Designing a minibinder against a Bacillota pyridoxamine 5'-phosphate oxidase family protein

The target, a pyridoxamine 5'-phosphate oxidase family protein from Bacillota, has this sequence: MNTHEILKVLQEDIHTVIIATTDQKGYPYTCAIDMMLLEDESLYFLTARGKAFYNRLMKQSHIALTGLKGEDTMSSVAISLQGTVKNIGHERLDEIFEKILI

The starting minibinder has this sequence: NIFLLIANQFAIFKFKVKKDGEEEEEEEEEEAKAVEKEEKGKKVLSDSELSSLLTEAINYLEKYLKYFGPKDEEARKMLLKVRLLARTFFLQDQ

Here is the predicted structure of the unmutated complex.
């Protein structure tokens, strides 16, 4: 499976993934995040600026994420990726909603 | 406009997969710093304030669509948008 196919499964099929971030002391944290859009081999998600999750992303942009699909051990699909995130603000929020609510 | 007030409390993040042996490019680092600078100047509501706004907006729109404007498509789209923002906010409430 190539990178584009993996990202498509994460966004369209699994949709809600677990993201791992770290704080300044190196302690790991996880939370659930919706993969709202796939565009140009990039996944896009939202967060509220007042959350500790937002602050961890702003201070350290290297993350891991895991998506799991399947109901039992024999049929499960697990995808784990590492990468970086970039804050692109909120100006494209209307554009994202237009793409997902149409 | 209450939707714009709520929407201003959210940020979009772009995730890129790590490439084999690839280093982060200097240009992307410069763009991230520019966005970070703009974000520092933005007002941030408390969790309780944002929670109240989200809850109030959803309750208002649900009642409006049920009793007064059940065929108002713009209000329905607004409700869907606010629900997505609320899910984002509450999903991360650990």
């Amino acid at each position: 499976m190539n990178t584009h196919e993996i990202l498509k499964v994460l966004q369209e099929d699994i949709h809600t993934v677990i993201i791992a971030t770290t704080d300044q002391k190196g302690y790991p944290y996880t939370c659930a995040i919706d993969m709202m859009l796939l565009e140009d081999e990039s996944l896009y998600f939202l967060t509220a600026r007042g959350k500790a999750f937002y602050n961890r992303l702003m201070k350290q942009s290297h993350i891991a994420l895991t998506g799991l699909k399947g109901e039992d051990t024999m049929s499960s699909v697990a995808i784990s990726l590492q990468g970086t995130v970039k804050n692109i603000g909120h100006e494209r929020l209307d554009e994202i909603f237009e793409k997902i609510l149409i | 406009n209450i939707f714009l007030l709520i929407a201003n409390q959210f940020a979009i993040f772009k995730f890129k997969v790590k490439k084999d042996g690839e280093e982060e490019e200097e240009e992307e680092e410069e763009e991230a710093k520019a966005v970070e600078k703009e974000e520092k100047g933005k007002k941030v509501l408390s969790d309780s304030e944002l929670s109240s706004l989200l809850t109030e907006a959803i309750n208002y729109l649900e009642k409006y669509l049920k009793y007064f404007g059940p065929k108002d498509e713009e209000a329905r789209k607004m409700l869907l948008k606010v629900r997505l923002l609320a899910r984002t906010f509450f999903l991360q409430d650990q």

All structures and binding outcomes here are model predictions, and experiments might show otherwise.

What is the binding outcome of the first round, which makes K14R, F15I, K16R and T88V in the binder? Predicted binding is essentially unchanged. Phe15, on the binder's strand, fills a largely hydrophobic pocket that includes the target's Leu43, Ile63, Leu65 and Val85. Isoleucine reaches less of it but touches the target's Met35 and Phe45. All three edited strand positions keep their backbone hydrogen bonds, which may explain the tolerance, and Val88 meets the target's Leu46 as threonine does. The starting design remains the parent sequence.

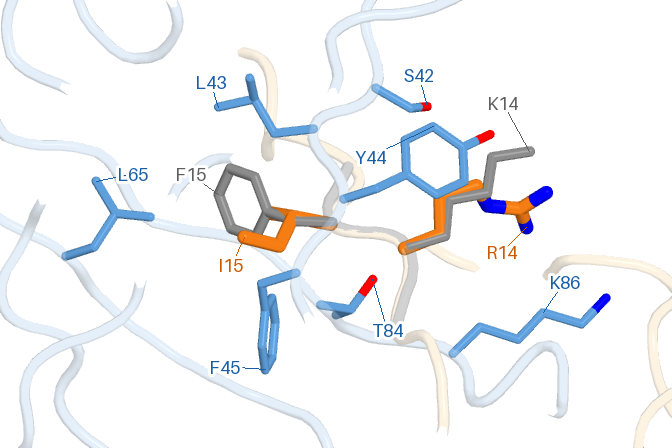
F15I and K14R near the target's Leu43, Tyr44 and Lys86, with old side chains gray, new ones orange and target residues blue. Dashes in these pictures mark polar contacts in a single prediction; a bond that most other predictions lack is treated as absent in the text.

Judge the variant with K14R, E31K, K77R and L84M: does binding drop? No, it is predicted to hold steady. The binder loses Glu31's salt bridge to the target's Lys86, and Arg14 puts positive charge near that lysine. On the binder's last helix, however, Arg77 pairs with the target's Glu98, and Met84 extends to the target's Ile100 and Leu101. Gains and losses may cancel, and the parent sequence stays.

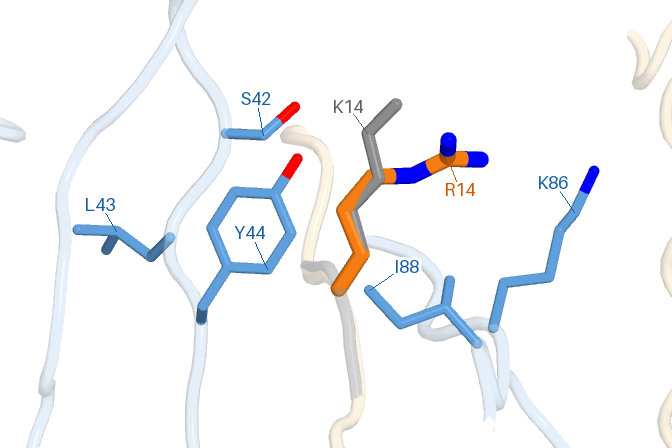
K14R beside the target's Ser42, Tyr44 and Lys86.

Is the combination of N8E, F15V, E31D and A32E favourable or unfavourable? Neither; it looks neutral in the model. Val15 retains its backbone bond to the target's Leu43 but leaves much of the pocket unfilled. Asp31, shorter than glutamate, no longer holds the target's Lys86, although Glu32 now rests against it. Glu8 preserves a backbone bond to the target's Arg49. Nothing is carried forward.

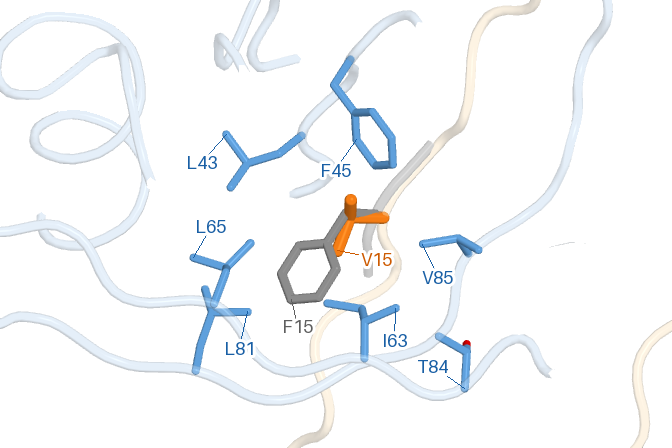
F15V with the target's Leu43, Phe45, Ile63 and Leu65.

Do F10Y, F15Q, L80I and D93E disrupt association with the target? No, predicted association is about the same, so the parent sequence stands. Tyr10 lies against the target's Thr47 and Ala48 as phenylalanine does, and Ile80 still meets the target's Leu101. Glu93 gives up only a marginal contact. Gln15 keeps the strand pairing and touches the target's Ile63 and Val85, suggesting that this pocket can accept an uncharged polar group.

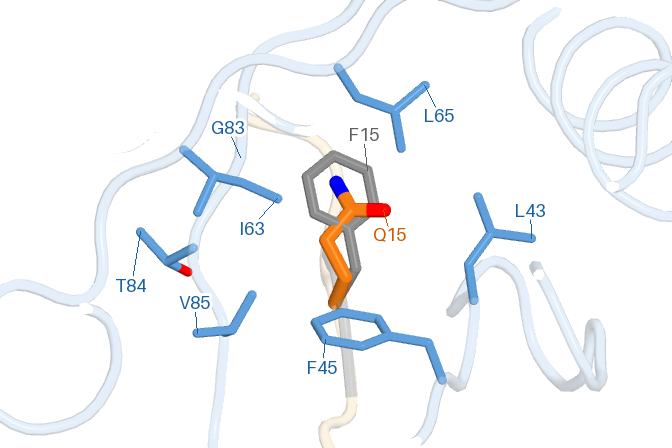
F15Q among the target's Leu43, Ile63 and Val85.

True or false: F10I, A11R, F13I and K43R make a weaker binder. False; computed binding barely shifts. Ile13 keeps Phe13's backbone pairing with the target's Phe45 but loses the ring's reach to the target's Tyr54 and Met58. Arg11 extends to that tyrosine and hydrogen-bonds to the target's His90, perhaps compensating, though it nears the like-charged Arg49. Ile10 moves onto the target's Leu46 and Leu93, and Arg43 bonds to Arg49 through its backbone. The edits are not kept.

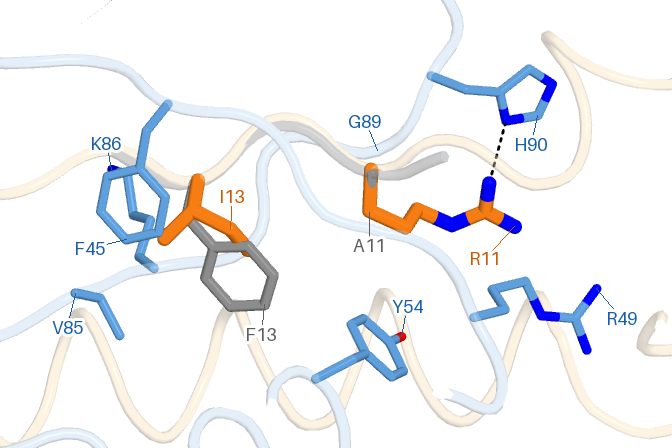
F13I and A11R near the target's Phe45, Arg49, Tyr54 and His90.

How would F13H and L50Y change the interaction? They are predicted to weaken it. His13 gains a hydrogen bond to the target's Thr47 but loses touch with Met58 and Lys86, while Tyr50 gives up a faint contact with the target's Ala48. Since isoleucine is tolerated at 13 with fewer contacts, a polar ring in greasy surroundings is a likelier cost than lost reach, although L50Y could also contribute. Both edits are dropped.

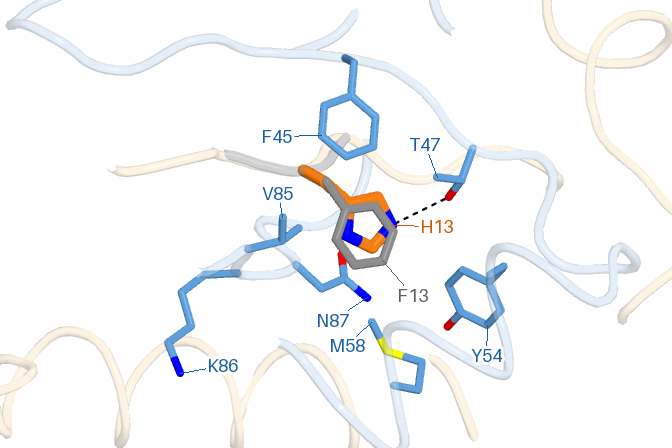
F13H among the target's Phe45, Thr47, Tyr54 and Met58.

Characterise the outcome of F15M with L85F. Modelled binding is about level. Flexible, nonpolar Met15 retains the target's Leu43, Ile63, Leu65 and Val85. On the last helix, Phe85 adds the target's Leu46 and Leu93 to the existing contact with Phe97. Both edits suit their hydrophobic surroundings, yet the pair brings no clear gain and the parent sequence is retained.

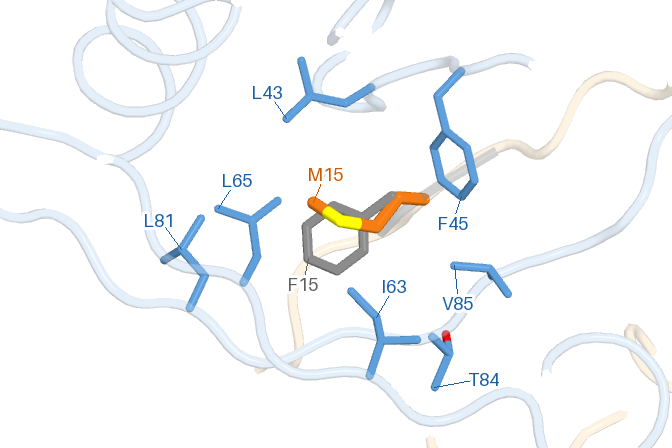
F15M beside the target's Leu43, Ile63, Leu65 and Val85.

Does binding drop with A7I and K16R? No, it climbs in the prediction, and this variant becomes the parent sequence. Ala7, in the binder's first helix, only grazes the target's His90 and Leu93. With isoleucine there, the backbones of binder residues 7 and 10 both hydrogen-bond to His90. Arg16 simply keeps lysine's backbone pairing with the target's Thr84. Better seating against His90 is a plausible explanation, but neither edit is tested alone.

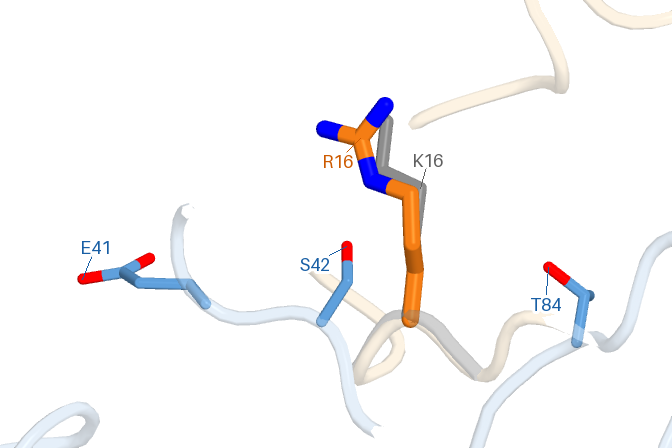
K16R near the target's Glu41, Ser42 and Thr84.

State whether I12V, R16K, K18P and Q94N together are favourable or unfavourable. Favourable, by the model's estimate, and they give the next parent sequence. Val12 loses the target's Leu46 and His90 but keeps Tyr44, Ile88, Leu93 and Ile96, along with its backbone bonds. Pro18 gives up a backbone bond to the target's Gln82, though it may stiffen the binder's loop. Beside Asn94, the binder's Asp93 gains backbone bonds to the target's Ala52 and Phe53, which may help. No single edit can be credited, but the return to Lys16 suggests arginine is dispensable there.

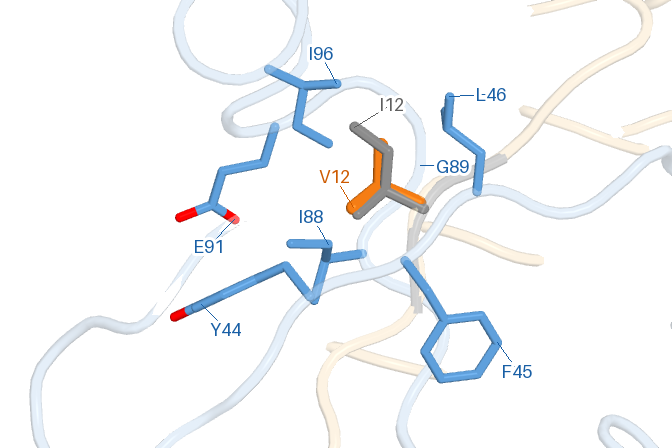
I12V between the target's Tyr44, Ile88 and Ile96.

Is association disrupted by A11E, F13W, K14F and L91Q? No, the prediction leaves it much as it is. Glu11 forms a salt bridge with the target's Arg49, and Trp13 keeps phenylalanine's contacts while hydrogen-bonding to the target's Thr47. Phe14 spreads onto the target's Ile88, and Gln91 trades the target's Ala32 for a hydrogen bond to Asp34. Packing lost at binder positions 3, 7 and 12 may offset these additions. The parent sequence is unchanged.

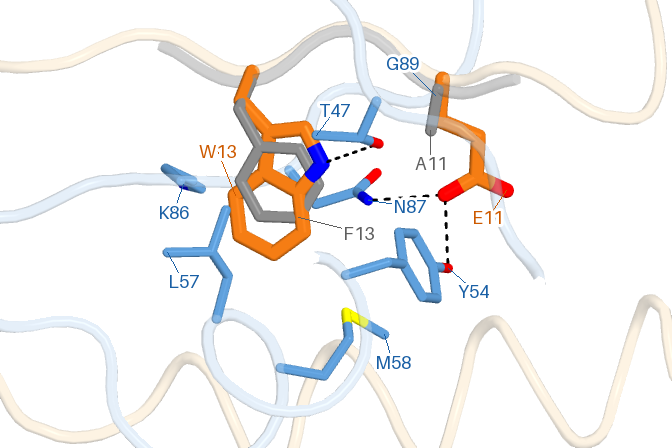
F13W and A11E near the target's Thr47, Tyr54, Met58 and Asn87.

True or false: K81Y with L85G weakens the binder. True, its predicted binding is weaker, and the pair is discarded. Tyr81 keeps the target's Phe97 and adds Leu93, but Gly85 has no side chain to cover Phe97, and the binder's Phe3 loses that ring too. Glycine also tends to destabilise helices, making it the likelier cause, although the edits are not separated.

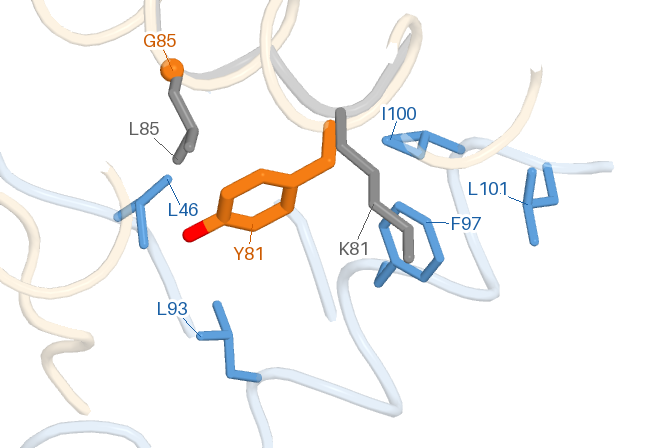
K81Y and L85G facing the target's Leu93 and Phe97.

What would F13L, F15Q, E39I and R87A do to the interaction? They would weaken it greatly in the model, which finds no reliable bound arrangement. Both aromatic side chains at 13 and 15 go at once. So do Glu39's hydrogen bonds to the target's Tyr54 and Asn87, and Arg87's links to the target's Thr16 and Asp34. F15Q is tolerated in the fourth round, so the other edits or the accumulated losses probably matter. None is adopted.

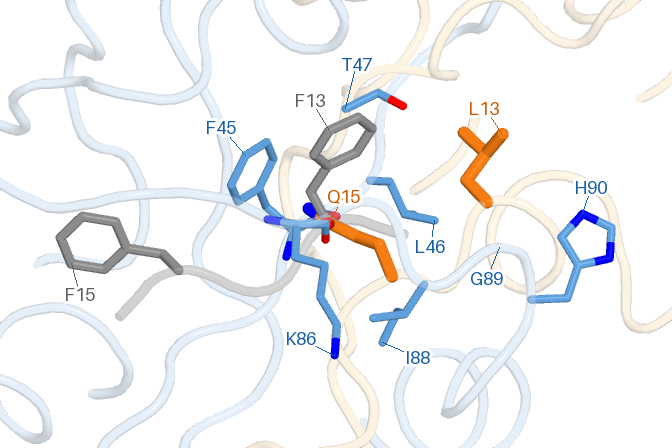
F13L and F15Q laid onto the parent sequence's pose, with the target's Phe45, Thr47 and Lys86.

What is the binding outcome of F15P with P18V? Predicted binding is severely impaired, with no dependable placement on the target. Proline lacks the amide hydrogen used in strand pairing, so it probably breaks the link between binder position 15 and the target's Leu43. That link survives in every tolerated replacement there. P18V changes a loop residue that only brushes the target, and seems the lesser suspect. The parent sequence stays.

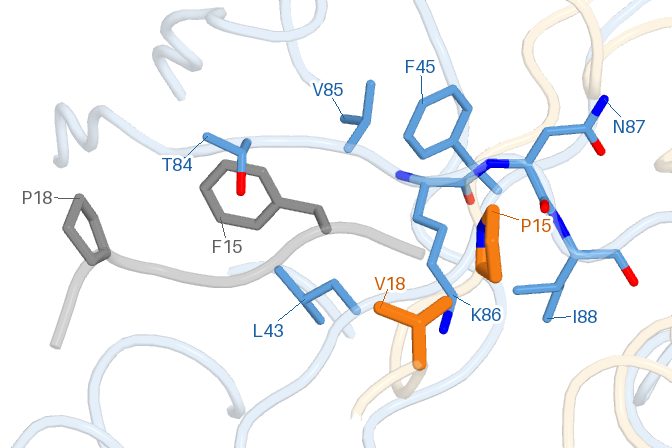
F15P and P18V laid onto the parent sequence's pose, with the target's Leu43, Phe45 and Val85.

Judge the variant with F10M and L85M: does binding fall? No, it is expected to stay about even. Met10 keeps the target's Ala48 and the backbone bond to His90, and adds Leu46. Met85 covers the target's Phe97 as leucine does. Both sites appear to accept varied, sizeable hydrophobic groups, but the edits are not carried forward.

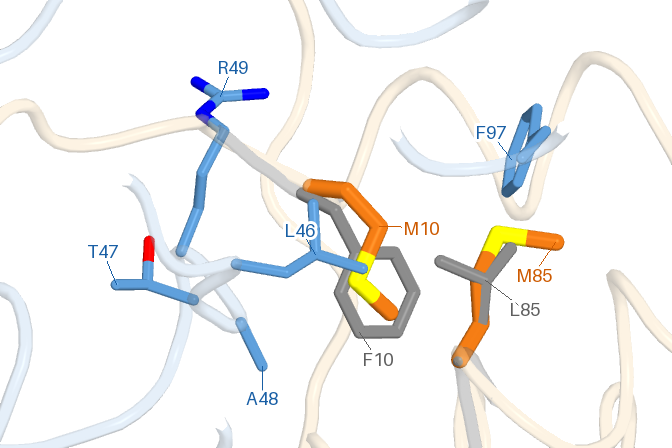
F10M and L85M near the target's Leu46, Ala48 and Phe97.

Are N8D, F15E, V17I and K77Q favourable or unfavourable as a set? Strongly unfavourable in the prediction, so they are set aside. The binder shifts, leaving Glu15 and Ile17 without lasting target contacts. Asp8 gains a salt bridge to the target's Arg49, but binder residues 7 and 10 lose their bonds to His90, and Gln77 only skims the target's Leu101. Because similarly sized glutamine can be tolerated at 15, the cost of burying a charge is a likely cause.

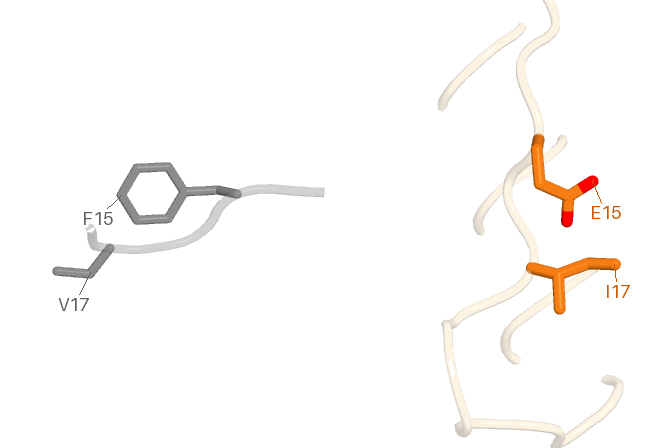
F15E and V17I with the old binder laid onto the new pose, where no target residue is close enough to be drawn.

Do I7R, A11V, F15Y and Q92Y disrupt association? Yes, computed association is weaker, and the parent sequence is kept. Arg7 adds a salt bridge to the target's Asp94, while Val11 and Tyr15 preserve strand pairing and make ample contact. The clearest loss is near the binder's tail, where Gln92 hydrogen-bonds to the backbone of the target's Leu46 and Ala48. Bulky Tyr92 loses these bonds, and neighbouring Asp93 lets go of the target's Ala52. That may explain the decline, though Q92Y is not isolated.

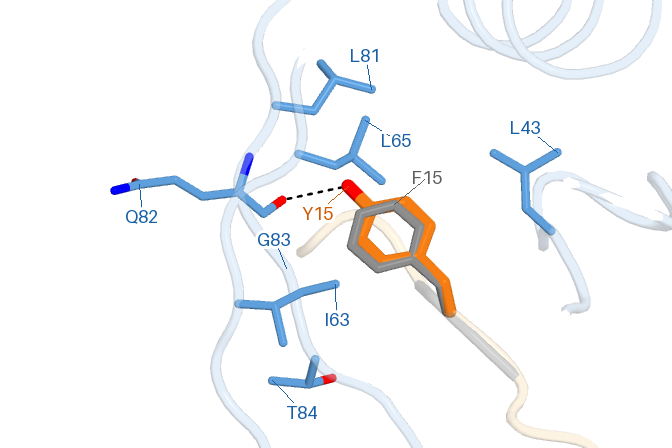
F15Y among the target's Leu43, Ile63, Leu65 and Gln82.

True or false: F13Y and Q92N give a weaker binder. False; predicted binding hardly moves. Tyr13 keeps most of phenylalanine's neighbours, losing the target's Met58. Asn92 still bonds to the backbone of the target's Ala48 and to Lys51, consistent with an amide side chain suiting this spot. Neither edit is retained.

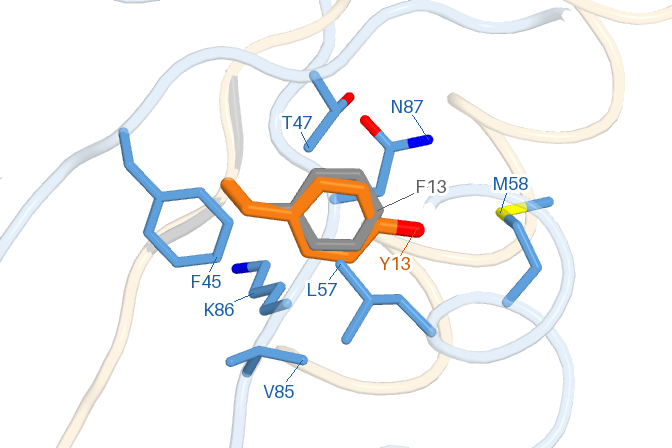
F13Y beside the target's Phe45, Thr47, Leu57 and Val85.

How would F10A, F13L, K81Q and F89H affect the interaction? They would weaken it, according to the model. Ala10 loses the target's Ala48, and Leu13 no longer reaches the target's Tyr54, Leu57 or Met58. Gln81 still touches the target's Phe97, and His89 adds a hydrogen bond to its Lys51. Reduced packing at both 10 and 13 may be responsible, since the fifth round tolerates isoleucine at each, with Leu57 still in contact. These edits are dropped.

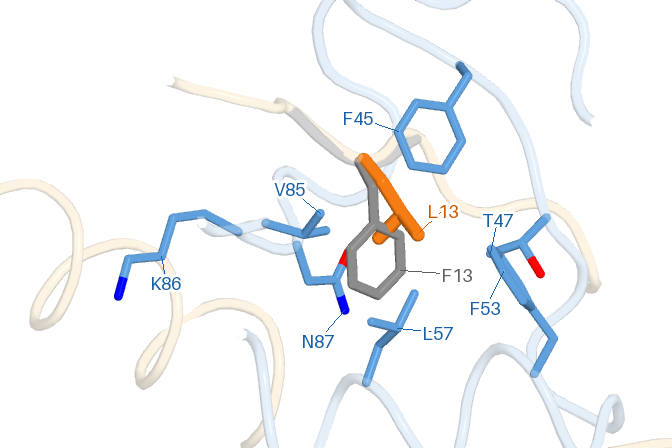
F13L near the target's Phe45, Thr47, Leu57 and Val85.

The best predicted design comes from the ninth round and differs from the start by A7I, I12V, K18P and Q94N: NIFLLIINQFAVFKFKVPKDGEEEEEEEEEEAKAVEKEEKGKKVLSDSELSSLLTEAINYLEKYLKYFGPKDEEARKMLLKVRLLARTFFLQDN

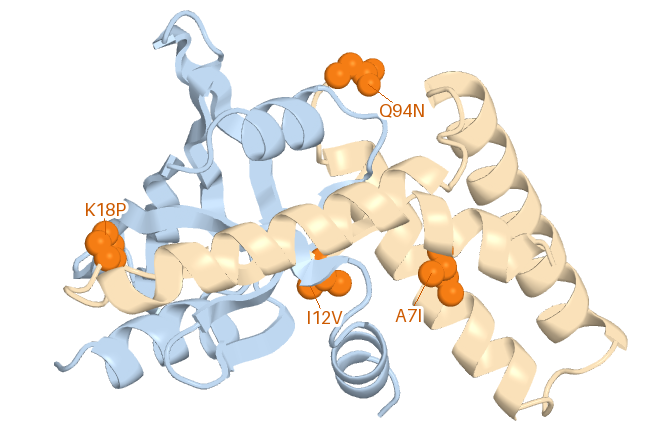
The whole final complex, with the target pale blue, the binder pale orange and side chains that differ from the start as orange spheres.

The predictions favour a binder whose residues 11 to 16 form a strand paired with the target's backbone on both sides. They favour valine or isoleucine at 12, an aromatic such as phenylalanine at 13, and an uncharged side chain at 15, where phenylalanine fills the pocket well. Position 10 suits a sizeable hydrophobic group, and isoleucine at 7 accompanies bonding to the target's His90. On the binder's last helix, hydrophobic residues at 84 and 85 cover the target's Phe97, and Arg87 pairs with its Asp34. Just beyond, an amide at 92 bonds to the target's backbone.

Though drawn from combined edits, the predictions argue against proline or glutamate at 15, histidine or leucine at 13, glycine at 85, tyrosine at 92, and removing several anchoring side chains together. Extra contacts alone often leave predicted binding where it is.